The target is a BRO family N-terminal domain: MNKIKTENWNGYIIRFVEKDGEWWAVAKDVTKAIGLASAKDSVRKMPDKYKGAHKVPTLGGNQEMIVLNEKGLYRLIMRSNKPEAEEFQDWVYEVIKELRQSAGLEGFQIFRMLDKEHQKDAMSKLSRSLRLGTRNNQRIHH

The starting design is a minibinder of 63 residues: PSKKDKFIEFFVNEFRKHVNDPEDVELFKKLLEIMKEFAPDDDTDETFEKKVKLILFFFVALS

In silico complex, binder last:
């Protein structure tokens, strides 16, 4: 029922849990990978719809940990200090989410490694997803 | 040209090799340029590249 998976980002192991039919990433693993000291502090101001708490198996037993959905991840990674960015950040996050959901992007697993050999197939799938996102984004932007 | 601009050019050129429609290439470029425009002012070029790669990583990992 509560499936777990891990992925490797440049030597950083990032845990994902299945929550409400979606994969959510363990926030601490992400903040460690991007050099932030505290997951709790880093997501404090994040809207509640992008974060949650989930029991995650650890060596010390199951522990309640902060988890982030797709939009929460992109918001944490982009972290902008420009006041005018908020409108465009939401647009970017929606475009990225729609591209993943609409394109069936199994080939994009190769982008997590950024291996040039596998990029070719993944870029073709991304191209179709971007076309769907363009139609939505043109109507949403302003 | 900044290293961010060179990084964007690299990824756009790789994307162009895999797609037939120039509109898709321009959309991908626009997405990367928006990520650059709204990056924190104190992000280094290496931080920007890492952020782009991480977003692509999660794009795949969440599939």
């Amino acid at each position: 029922m509560n499936k777990i998976k891990t992925e490797n980002w440049n030597g950083y192991i990032i845990r994902f849990v299945e929550k409400d039919g979606e994969w959510w990433a363990v926030a601490k693993d992400v903040t460690k990978a991007i050099g932030l000291a505290s997951a709790k502090d880093s997501v404090r101001k994040m809207p509640d719809k992008y974060k949650g708490a989930h029991k995650v198996p650890t060596l010390g037993g199951n522990q309640e940990m902060i988890v982030l959905n797709e939009k929460g991840l992109y918001r944490l990674i982009m972290r902008s200090n420009k006041p005018e960015a908020e409108e465009f950040q939401d647009w970017v996050y929606e475009v990225i989410k729609e591209l993943r959901q609409s394109a069936g992007l199994e080939g994009f697993q190769i982008f997590r490694m950024l291996d040039k050999e596998h990029q070719k197939d993944a870029m073709s799938k991304l191209s179709r997803s971007l076309r769907l996102g363009t139609r939505n984004n043109q109507r949403i932007h302003h | 040209p900044s290293k961010k601009d060179k990084f964007i050019e690299f990824f756009v050129n790789e994307f162009r090799k895999h797609v037939n429609d120039p509109e898709d290439v321009e959309l991908f470029k626009k997405l990367l340029e928006i990520m650059k425009e709204f990056a924190p002012d104190d992000d280094t070029d290496e931080t920007f590249e890492k952020k782009v790669k991480l977003i692509l990583f999660f794009f795949v990992a969440l599939s």

The site combines target strands carrying W9, I14 and F16 with target helices carrying L73, I77, M78, W91, I96, F108 and F111. Binder helix 3 lies across this largely hydrophobic surface, while helix 2 meets the region around target F88 and W91. All structures and binding effects described here are computed, not measured.

Each mutant is a set of binder edits made on the template, the best design so far, and is compared with it.

## Mutant 1: positions 41 and 57

The edits are D to Y at position 41 and F to Q at position 57. In the template, loop residue D41 grazes target K82, and F57 in helix 3 rests on target E7, N8, W9 and I14. The predicted effect is negative. The mutant cannot be placed reliably on the target, so its contacts are unknown. Lost aromatic packing is a plausible cause, though this pair alone cannot show it.

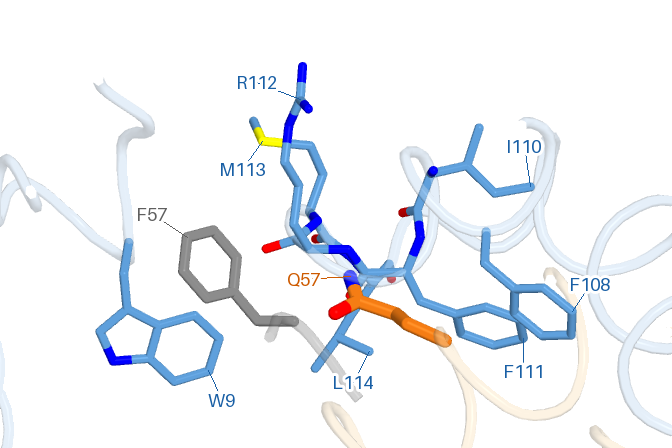
F to Q at position 57, overlaid on the template's pose near target W9 and F111, with the old side chain gray, the new one orange and target residues blue. Throughout, dashed lines are the polar contacts of just the one model drawn; only those that persist from model to model count as bonds in the text.

## Mutant 2: position 21

D to W at position 21 replaces a loop residue with no lasting target contact. Predicted affinity is about the same, and the template stays. The pose shifts, but tryptophan also finds no steady partner, which probably explains why its bulk adds nothing.

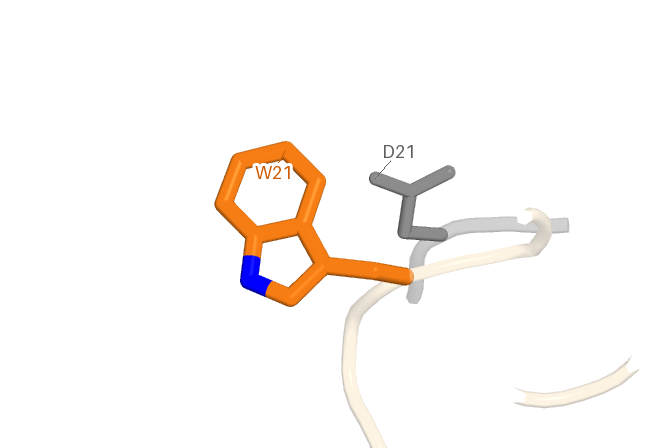
D to W at position 21, with the old binder overlaid on the new pose and no target residue close enough to draw.

## Mutant 3: positions 21 and 57

D to L at position 21 comes with F to E at position 57. Of the old residues, only F57 engages the target, on the strands around W9. The pair is expected to reduce affinity. No reliable pose emerges, but a charge would plausibly be costly to bury where the ring sits.

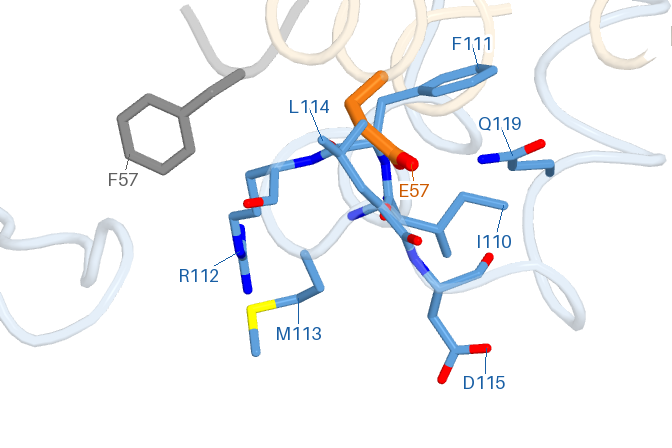
F to E at position 57, overlaid on the template's pose near target F111, R112 and L114.

## Mutant 4: position 57

F to Q at position 57 now stands alone, removing the ring that meets target E7, N8, W9 and I14. The predicted effect is negative, again without a trustworthy pose. This edit therefore suffices for a loss. Both polar replacements fit the inference that the strands favor a hydrophobic partner.

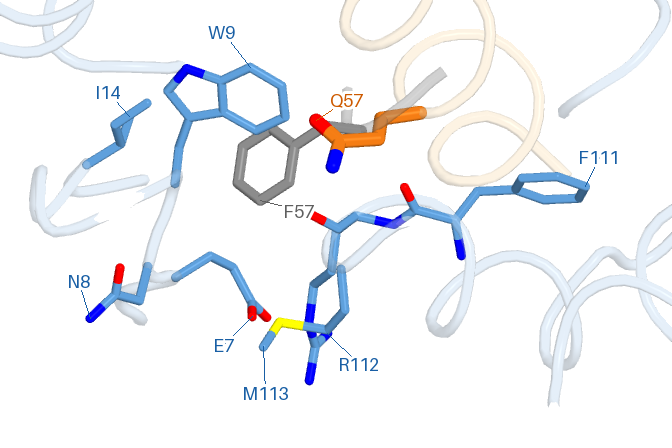
F to Q at position 57, overlaid on the template's pose beside target E7, N8, W9 and I14.

## Mutant 5: position 15

F to Y at position 15 adds a hydroxyl to a helix 1 residue with no persistent target contact. It is expected to enhance affinity greatly, and this mutant becomes the template. In a shifted pose, Y15 lies against target G107, F108 and F111, while binder L31 gains target I96 and L99. The more polar ring may favor a better seating of the binder, although no hydrogen bond appears to explain it.

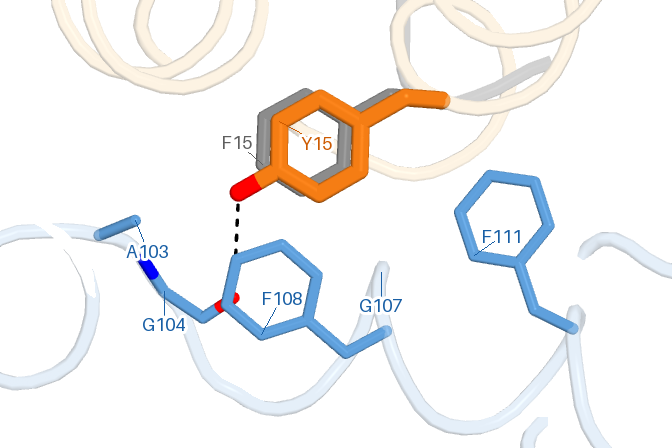
F to Y at position 15 near target G107, F108 and F111, with the old binder overlaid on the new pose.

## Mutant 6: positions 11 and 34

The edits are F to L at position 11 and I to R at position 34. F11 in helix 1 leans on target F111, and I34 in helix 2 only brushes target V92 and V95. The predicted effect is positive, so both edits enter the template.

The pose moves again. L11 just reaches target L114, R34 lies against target F88 and W91, and binder D24 gains a hydrogen bond to target S102, though binder L31 loses target I96 and L99. Arginine's long chain and flat, charged tip suit aromatic neighbors, but either edit could supply the gain.

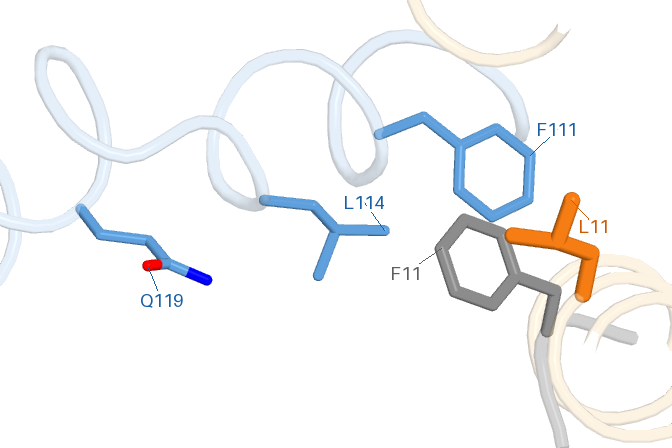
F to L at position 11, with target F111, L114 and Q119.

## Mutant 7: position 11

L to P at position 11 changes the residue that skims target L114. A large reduction in affinity is expected. P11 holds no steady contact, the pose shifts, and binder V19 and D24 lose their contacts with target A103, L99 and S102. Proline lacks the backbone hydrogen a helix needs, so it probably distorts helix 1.

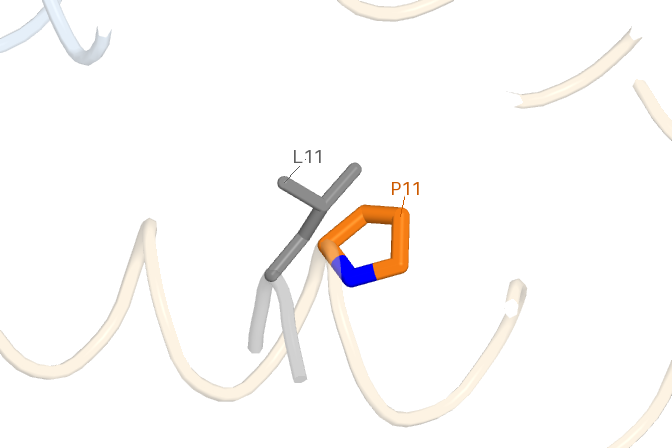
L to P at position 11, with the old binder overlaid on the new pose and no target residue within drawing range.

## Mutant 8: positions 30 and 59

K to W at position 30 accompanies F to Y at position 59. K30 in helix 2 touches target W91, while F59 in helix 3 sits among target I96, L99, R100 and F108. Together the edits are expected to reduce affinity.

W30 meets target F88 and V95, and binder R34 loses target W91. Y59 loses target L99 but adds hydrogen bonds to the backbone of target R100 and G104. These bonds may not repay the disturbed packing, though the two edits cannot be separated.

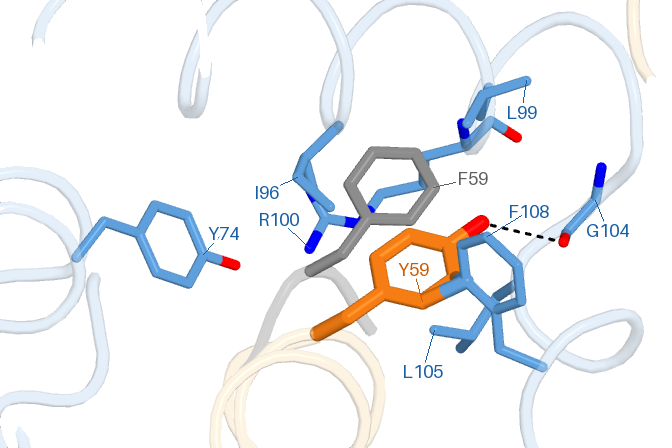
F to Y at position 59, with target I96, R100, G104 and F108.

## Mutant 9: position 17

K to I at position 17 alters a helix 1 residue that has no stable target partner. The predicted effect is negative. I17 has none either, but contacts rearrange elsewhere: binder V19 loses target A103, for example, while binder K53 gains target W9. No direct contact explains the result.

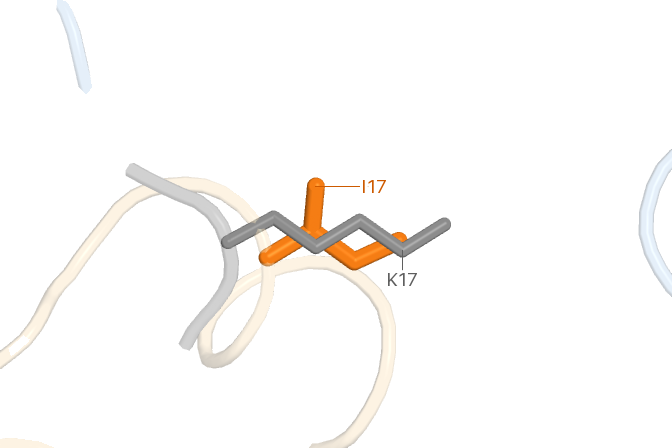
K to I at position 17, with no target residue near enough to show.

## Mutant 10: positions 31 and 53

The edits are L to R at position 31 and K to E at position 53. L31 in helix 2 nestles against target W91, V92 and V95, and K53 in helix 3 grazes target W9 and L114. Affinity is expected to fall sharply.

R31 forms a salt bridge with target E98 but loses target V92, and E53 rests on target W9. Binder V19 and D24 lose contacts too. A charge on the hydrophobic patch may cost more than the bridge returns, and the charge reversal at position 53 could also contribute.

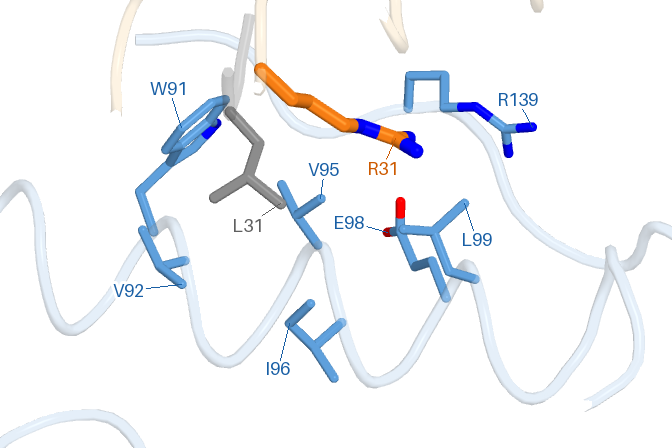
L to R at position 31, with target W91, V92, V95 and E98.

## Mutant 11: positions 37 and 59

E to Q at position 37 comes with F to V at position 59. E37 in helix 2 makes a backbone hydrogen bond to target K82, and F59 contacts target I96, L99, R100 and F108. The predicted effect is strongly positive, and the template takes both edits.

Q37 keeps the backbone bond, and V59 keeps those neighbors except L99. Farther away, binder P1, K3 and K6 gain target L130, M123 and S127, respectively. A smaller residue at position 59 may let the binder settle more fully, but removing the charge at position 37 may matter as well.

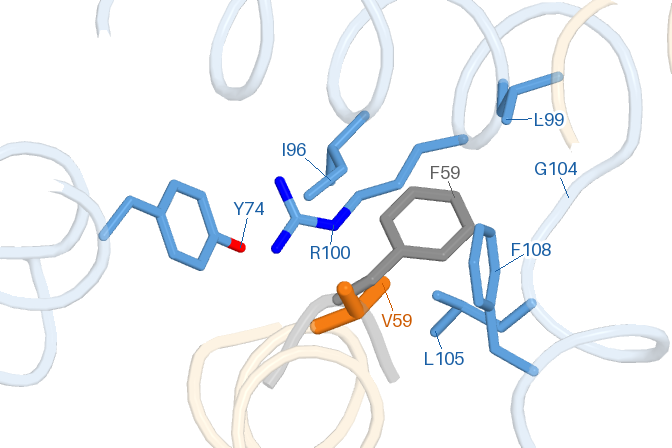
F to V at position 59, with target I96, L99, R100 and F108.

## Mutant 12: position 35

M to L at position 35 changes a helix 2 residue lying against target M78 and F88. The predicted effect is neutral, so methionine stays. Leucine keeps both partners, suggesting that either hydrophobic side chain serves here.

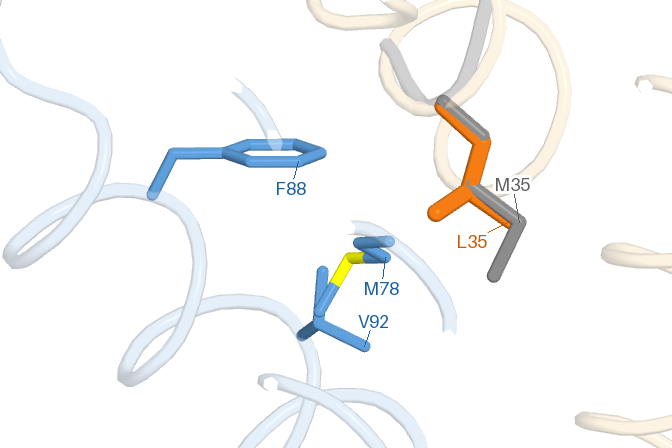
M to L at position 35, with target M78, F88 and V92.

## Mutant 13: position 15

Y to S at position 15 removes the ring that covers target G107, F108 and F111. This is expected to reduce affinity. Serine retains only target F111, and binder P1 and K6 lose target L130 and S127. Since both phenylalanine and serine rank below tyrosine, ring and hydroxyl seem to work together.

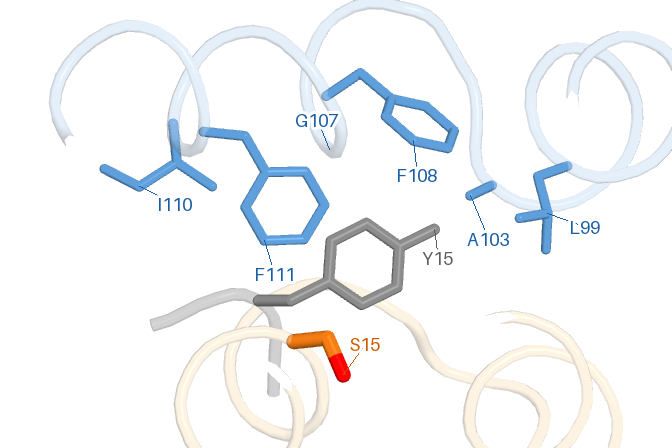
Y to S at position 15, with target G107, F108 and F111.

## Mutant 14: position 63

S to T at position 63 adds a methyl group to the binder's C-terminal residue, which hydrogen-bonds to target R100 and touches target L105. Little change in affinity is expected, and the template stands. Threonine contacts both without the hydrogen bond, perhaps an even trade.

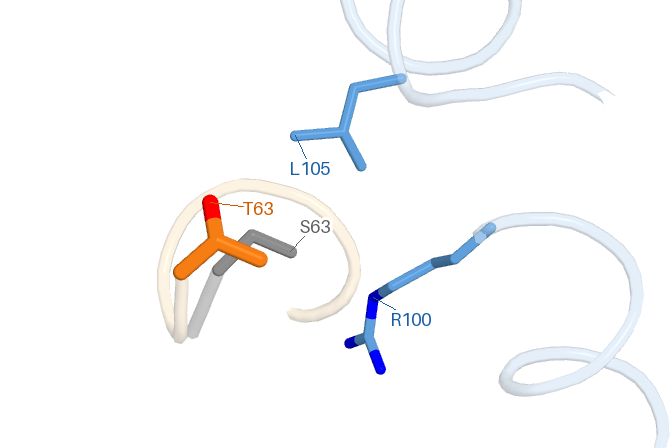
S to T at position 63, with target R100 and L105.

## Mutant 15: positions 1 and 59

The edits are P to S at position 1 and V to W at position 59. P1 touches target L130, and V59 fits against target I96, R100 and F108. The predicted effect is strongly negative.

W59 adds target L99, but S1 has no lasting contact, and binder K3 and K6 lose target M123 and S127. Bulk at position 59 may unseat the binder, consistent with the phenylalanine and tyrosine variants. Losing the proline could also release the N-terminus.

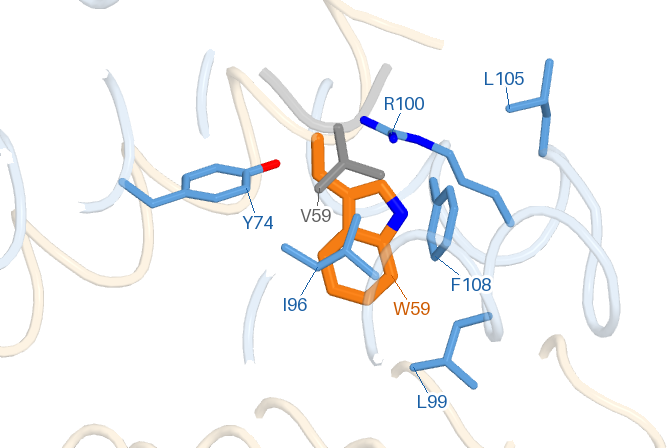
V to W at position 59, with target I96, L99, R100 and F108.

## Mutant 16: positions 16 and 55

R to K at position 16 accompanies I to F at position 55. R16 in helix 1 has no steady target contact, while I55 in helix 3 meets target Y74, I77 and M78. Predicted affinity is essentially unchanged, and neither edit is kept.

K16 remains unengaged. F55 exchanges target I77 for V92 and I96, while binder A61 loses target K5 and F16, so gains and losses may cancel.

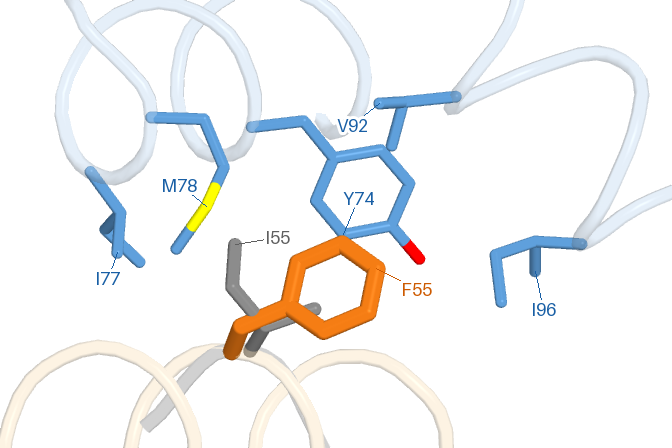
I to F at position 55, with target Y74, I77, M78, V92 and I96.

## What this target wants

The best design is mutant 11, with predicted affinity far above the start: PSKKDKFIEFLVNEYRKHVNDPEDVELFKKLLERMKQFAPDDDTDETFEKKVKLILFFVVALS

It carries F to L at position 11, F to Y at position 15, I to R at position 34, E to Q at position 37 and F to V at position 59.

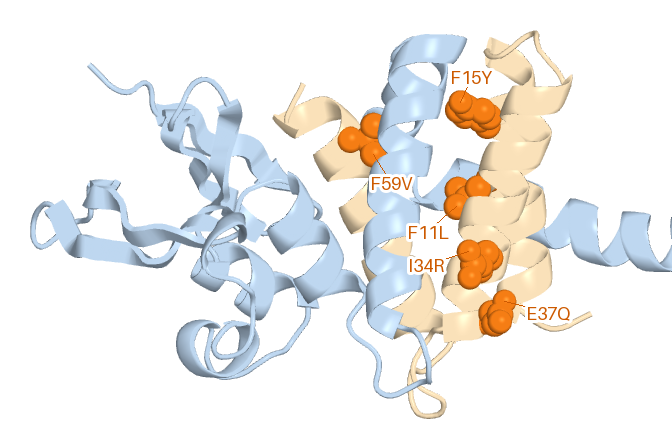
The whole final complex, with the target pale blue, the binder pale orange and side chains that differ from the start as orange spheres.

The predictions favor a hydrophobic face on binder helix 3, built from L54, I55, F57, F58 and L62, against the target's strands and the helix bearing I77. Position 57 does better with phenylalanine than with a polar residue. Position 59 appears to prefer compact valine to an aromatic ring, although every comparison there includes a second edit.

On helix 1, they favor tyrosine at position 15, against target G107, F108 and F111. On helix 2, the favored design places L31 and R34 beside target W91, both on evidence from paired edits. Binder positions 35 and 55 tolerate the hydrophobic alternatives tried, and position 63 accepts serine or threonine.

The predictions argue against proline within helix 1, isoleucine at position 17, polar replacements at position 57 and, less certainly, charge at position 31 or bulk at position 59. They tend to favor designs that keep all three helices engaged over those that add a local bond while losing contacts elsewhere.